Client: The target is an Ig-like domain-containing protein from Enterobacterales: MSADKTSAIADSTDAVTVSLNYTKGGSPVEGATVEWSTTGGNLSVASSKTGKAGGATVKLTADIAGQYVVKATVDGLIQSTDEITFTAKPSESGE

The starting nanobody, numbered sequentially along its chain, is: EVQLVESGGGLVQPGGSLRLSCAASGFTFSFYVMSWVRQAPGKGLEWVATISFHGSYIDYVDSVQGRFTISRDNAKKSLYLQMNSLRAEDTAVYYCARLKNYYDARSGLFDKRGQGTLVTVSS

Consultant: Every structure and effect discussed here is predicted, and none rests on a binding measurement.

Client: Tell me whether S52D affects how the binder binds the target.

Consultant: It seems to: predicted binding weakens sharply. Binder Ser52, in CDR2, hydrogen-bonds to target Glu35, whereas the aspartate variant has no reliable placement on the target. The likely cause is that a hydroxyl able to donate a hydrogen bond gives way to a negative charge beside another negative charge. The starting design remains our reference.

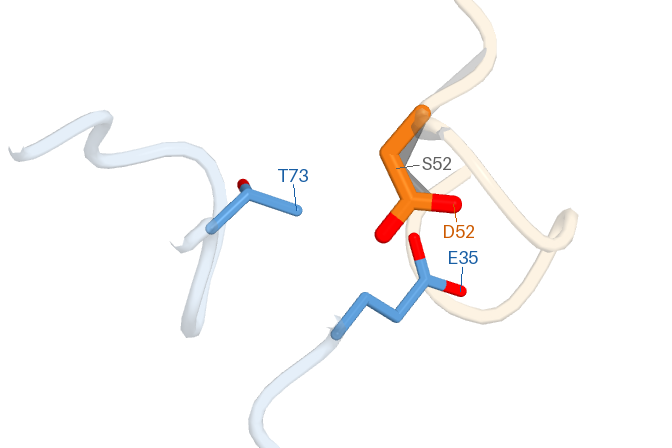
S52D near target Glu35 and Thr73, with the variant overlaid on the earlier pose, the old side chain gray, the new one orange and target residues blue. In every panel, a dashed line is a polar contact in that particular model; the description keeps to bonds found in a majority of the models.

Client: Say whether L99I raises binding.

Consultant: It doesn't; predicted binding is flat. Binder Leu99, in CDR3, has no consistent contact with the target, while isoleucine rests against target Ile78. Two aliphatic side chains suit each other, but this contact apparently adds too little to matter, so Leu99 stays.

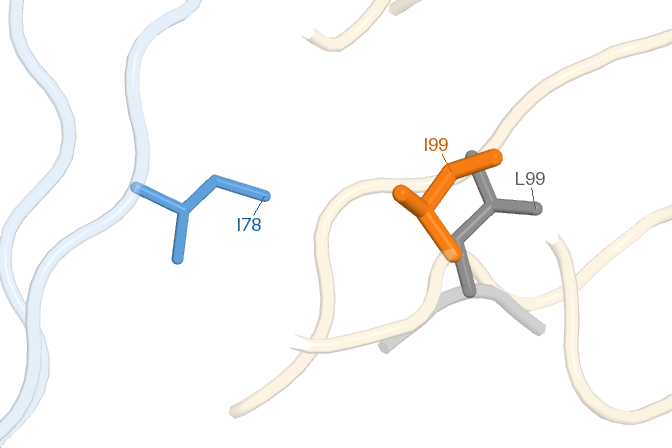
L99I beside target Ile78.

Client: If T28I is adopted, is it worth keeping for binding purposes?

Consultant: Yes, modelled binding improves with it. Binder Thr28, in CDR1, only grazes target Thr38 and Thr39, while isoleucine settles against Thr39. The larger, nonpolar side chain probably covers that threonine's carbon surface more fully. T28I becomes part of the reference.

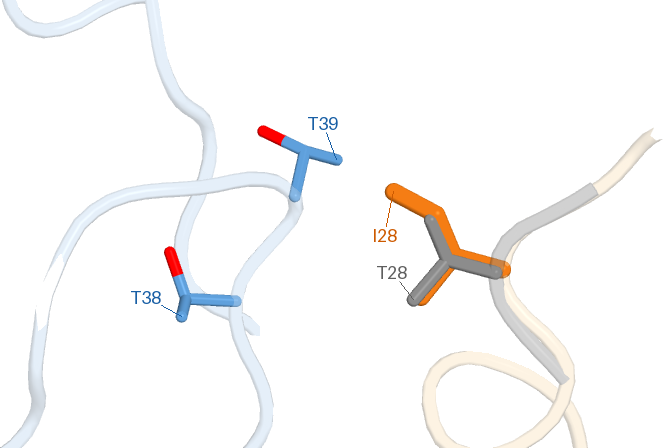
T28I with target Thr38 and Thr39.

Client: Should the F31I variant be considered a downgrade from the reference?

Consultant: Yes, a predicted downgrade. Binder Phe31, in CDR1, lies across target Ser37, Thr38, Thr39, Val69 and Lys71. Isoleucine keeps Ser37, Thr38 and Lys71 but loses Thr39 and Val69. Hydrophobicity alone seems insufficient where a broad ring can span neighboring strands. Phe31 stays.

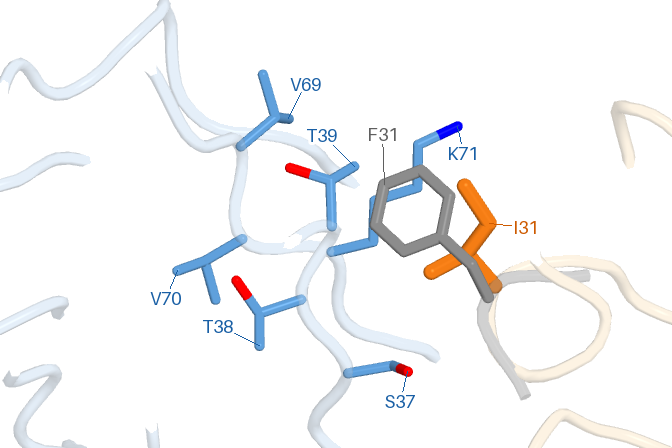
F31I among target Ser37, Thr38, Thr39, Val69, Val70 and Lys71.

Client: Would the N101D variant outcompete the reference for the target?

Consultant: Plausibly not; they look evenly matched in the predictions. Binder Asn101, in CDR3, brushes target Ile78. Aspartate brushes both Ile78 and Lys71, while binder Tyr102 loses its contact with target Gly76. The new negative charge forms no salt bridge with the lysine here, and the replacement is not kept.

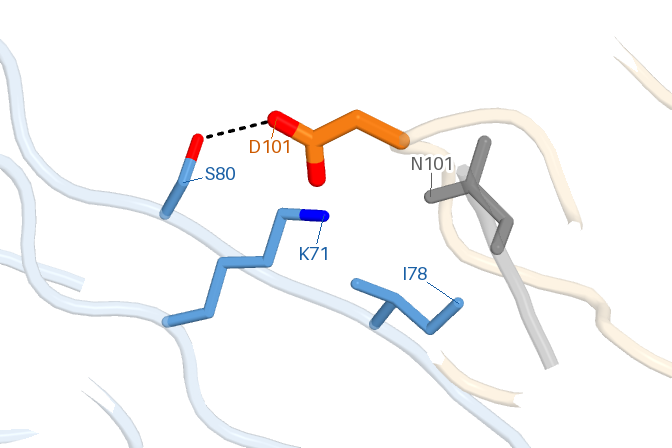
N101D near target Lys71, Ile78 and Ser80, with the old binder overlaid on the new pose.

Client: Does the S52N variant lose or gain affinity relative to the reference?

Consultant: It loses a great deal of predicted affinity. Asparagine preserves the serine's hydrogen bond to target Glu35, adds one to Thr73 and presses against both. Binder Phe31 gains a backbone hydrogen bond to target Lys71 and binder Phe53 reaches target Trp36, though binder Tyr102 leaves target Gly76. These mostly richer contacts don't explain the loss; perhaps the larger side chain fits only with strain. Ser52 stays.

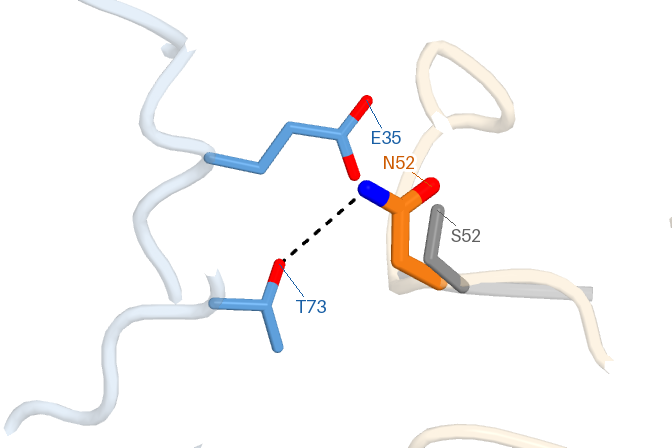
S52N with target Glu35 and Thr73.

Client: Tell me whether S52A affects binding.

Consultant: It seems to: computed binding weakens. Alanine lacks the hydroxyl that bonds to target Glu35 and only skims Glu35 and Thr73. The loss is milder than with aspartate or asparagine, which suggests that binder position 52 needs both small size and a hydrogen-bond donor. The reference keeps serine, which supplies both.

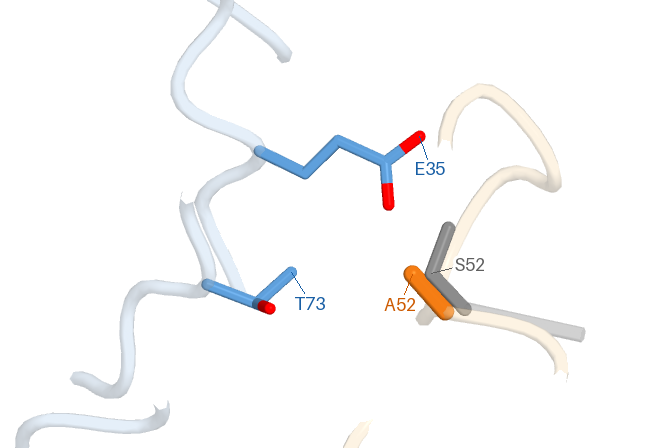
S52A with target Glu35 and Thr73.

Client: Say whether F31W and F53R together raise binding.

Consultant: They don't; they are predicted to lower it greatly. In the reference, binder Phe31 covers the target patch around Thr38 and Val69, and binder Phe53, in CDR2, contacts target Glu35, Ser37, Lys71, Ala72, Thr73 and Ile78. The variant has no dependable bound arrangement. Tryptophan may be too bulky, or arginine's charge may be unwelcome beside Lys71, but neither replacement can be blamed separately. Both are dropped.

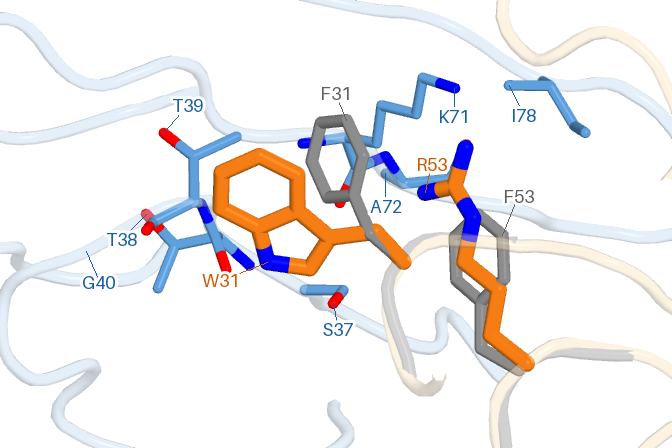
F31W and F53R overlaid on the earlier pose, near target Ser37, Thr38, Thr39, Gly40, Lys71, Ala72 and Ile78.

Client: Is S30T worth keeping for binding purposes?

Consultant: Not especially; predicted binding barely changes. Binder residue 30, in CDR1, hydrogen-bonds to target Ser37 through its backbone, whether it is serine or threonine. That presumably makes the extra methyl group unimportant. Ser30 stays.

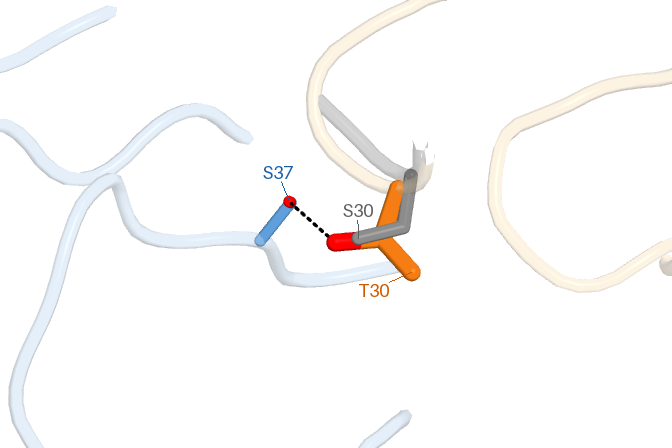
S30T beside target Ser37.

Client: Should we consider the N101G variant a downgrade from the reference?

Consultant: Yes, it is modelled as a downgrade. Binder Asn101 lightly touches target Ile78, and glycine lightly touches Lys71 and Ile78. Further along CDR3, Tyr102 gives up target Gly76, while binder Ala105 gains contact and a backbone-to-backbone hydrogen bond with it. That exchange doesn't clearly explain the decline, though glycine here may loosen the loop. Asn101 stays.

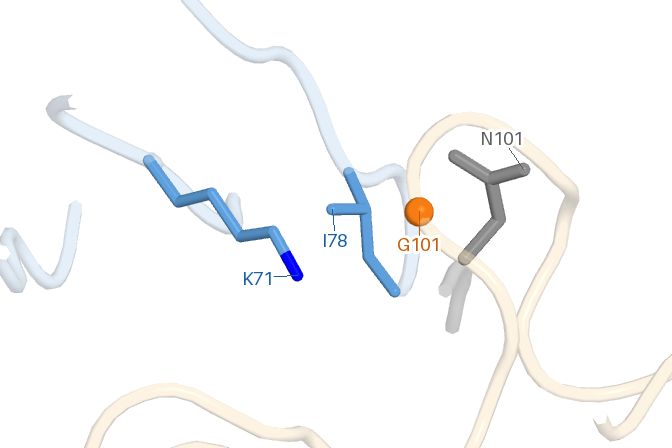
N101G near target Lys71 and Ile78, with the old binder overlaid on the new pose.

Client: Would the Y103F variant outcompete the reference?

Consultant: No, it is expected to lose. Binder Tyr103, in CDR3, rests against target Gly76. Phenylalanine makes no lasting target contact, and neighboring Tyr102 loses Gly76 as well. Keeping the bulky ring without its hydroxyl may leave the loop seated less favorably. The reference is unchanged.

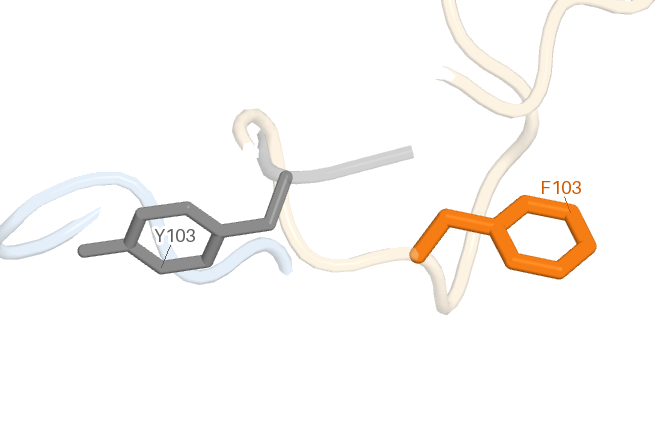
Y103F with the old binder overlaid on the new pose and no target residue near enough to draw.

Client: Does the F53Y variant lose or gain affinity relative to the reference?

Consultant: It loses predicted affinity by a wide margin. Binder Phe53 sits among target Glu35, Ser37, Lys71, Ala72, Thr73 and Ile78, with its backbone bonded to Glu35. With tyrosine, the binder cannot be placed on the target with any certainty. The only addition is a hydroxyl, so the site probably lacks the room or a bonding partner for it. Phe53 stays.

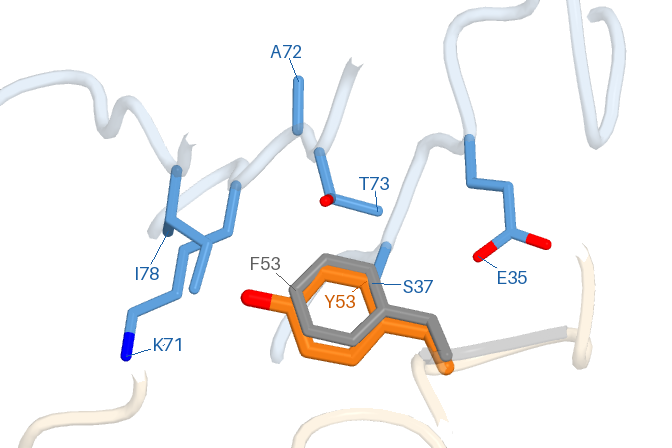
F53Y among target Glu35, Ser37, Lys71, Ala72, Thr73 and Ile78.

Client: Tell me whether H54Y and K100A together affect binding.

Consultant: They seem to: predicted binding improves. Binder His54, in CDR2, lies against target Glu35, bonds to it through its own backbone, and hydrogen-bonds to the backbone of target Trp36. Tyrosine retains all this and adds packing against target Trp36 and Ala46. Binder residue 100, in CDR3, only grazes target Ile78 as either lysine or alanine.

Elsewhere, binder Asn101 and the backbone of binder Phe31 gain hydrogen bonds to target Lys71, binder Phe53 reaches Trp36, and binder Tyr102 leaves target Gly76. The larger ring may fill its site better, and removing a positive charge may ease the approach to Lys71, but the credit can't be divided. Both replacements enter the reference.

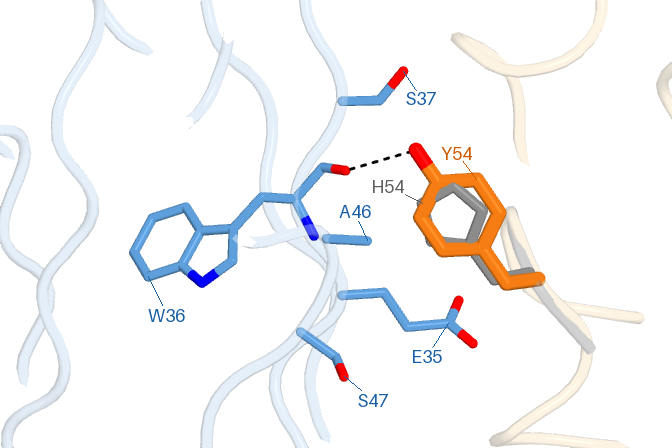
H54Y with target Glu35, Trp36, Ser37, Ala46 and Ser47.

Client: Say whether Y54N raises binding.

Consultant: It doesn't; it lowers computed binding steeply. Asparagine keeps only the hydrogen bond from its backbone to target Glu35. Gone are the packing of binder Tyr54 against target Glu35, Trp36 and Ala46 and its bond to the Trp36 backbone. Histidine and tyrosine both make that bond, so the position seems to need the reach and surface of a polar ring. Tyr54 stays.

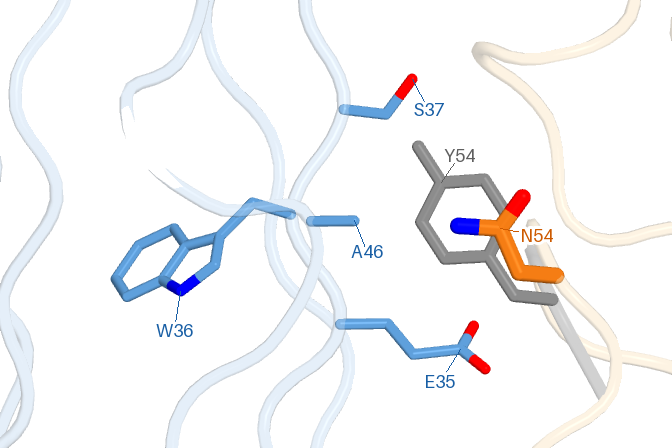
Y54N with target Glu35, Trp36, Ser37 and Ala46.

Client: If N101D is adopted in the present reference, is it worth keeping?

Consultant: Not especially; modelled binding hardly moves. Binder Asn101 now lies against target Lys71 and hydrogen-bonds to it. Aspartate keeps the packing and forms a salt bridge instead. The cost of stripping water from a charged group may cancel the added attraction, and the reference keeps Asn101.

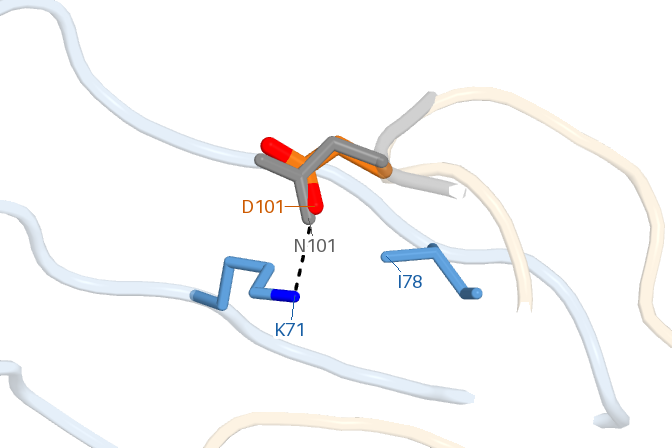
N101D with target Lys71 and Ile78.

Client: Should the F53W variant count as a downgrade from the reference?

Consultant: Yes, a large predicted downgrade. Binder Phe53 is now surrounded by target Glu35, Trp36, Ser37, Lys71, Ala72 and Thr73, while the tryptophan variant finds no trustworthy position on the target. The double ring is probably too big. Taken with the tyrosine result, this points to a site closely fitted to phenylalanine, which stays.

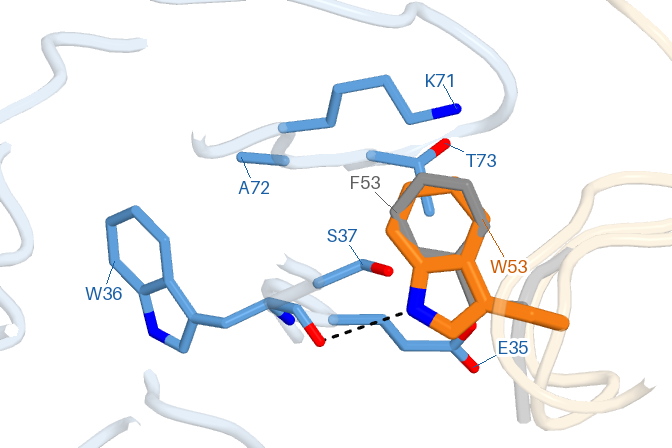
F53W among target Glu35, Trp36, Ser37, Lys71, Ala72 and Thr73.

Client: Would the Y103G variant outcompete the reference for the target?

Consultant: Yes, by the predictions it plausibly would. In this reference, binder Tyr103 only skims target Gly76 and Ile78, whereas glycine forms a backbone-to-backbone hydrogen bond with Ile78. Removing the ring, which phenylalanine retains, probably lets the CDR3 main chain draw up to the target strand. Y103G enters the reference.

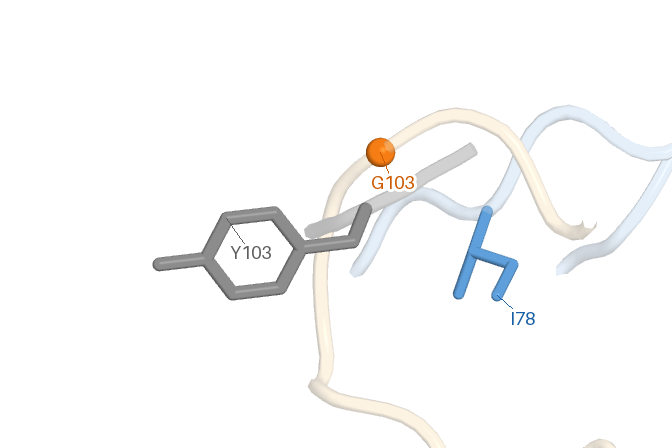
Y103G beside target Ile78.

Client: Which design is best overall?

Consultant: The one carrying T28I, H54Y, K100A and Y103G. It is predicted to bind far better than the starting nanobody, and its interface is modelled with confidence. Its sequence is: EVQLVESGGGLVQPGGSLRLSCAASGFIFSFYVMSWVRQAPGKGLEWVATISFYGSYIDYVDSVQGRFTISRDNAKKSLYLQMNSLRAEDTAVYYCARLANYGDARSGLFDKRGQGTLVTVSS

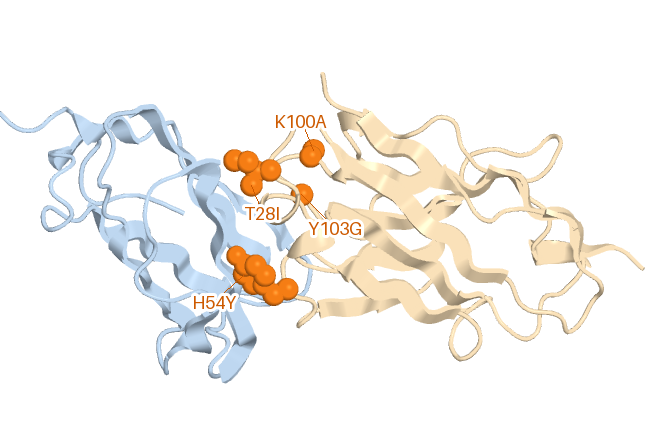
The whole final complex, with the target pale blue, the binder pale orange and the side chains that differ from the start as orange spheres.

Client: What does this target want from a binder?

Consultant: The predictions favor a CDR2 that surrounds target Glu35 with hydrogen bonds, from the side chains of binder Ser52 and Ser56 and the backbone of residues 53 to 56. Position 52 does best with a small donor, 53 with phenylalanine, and 54 with a polar ring such as tyrosine that reaches the backbone of target Trp36. In CDR1, they favor phenylalanine at 31, spanning the strands around target Thr38 and Val69, and a nonpolar isoleucine at 28 against target Thr39.

In CDR3, they favor asparagine or aspartate at 101 as a partner for target Lys71, and a main chain that lies close to the target, with binder Gly103 and Ala105 bonding to the backbone of target Ile78 and Gly76 respectively. Alanine at 100 is supported only together with Tyr54.

They disfavor negative charge, extra bulk or loss of the hydroxyl at binder position 52, larger rings at 53, a short amide at 54, isoleucine at 31, glycine at 101 and phenylalanine at 103. The largest predicted losses all involve positions 52 to 54, so that stretch calls for the most care.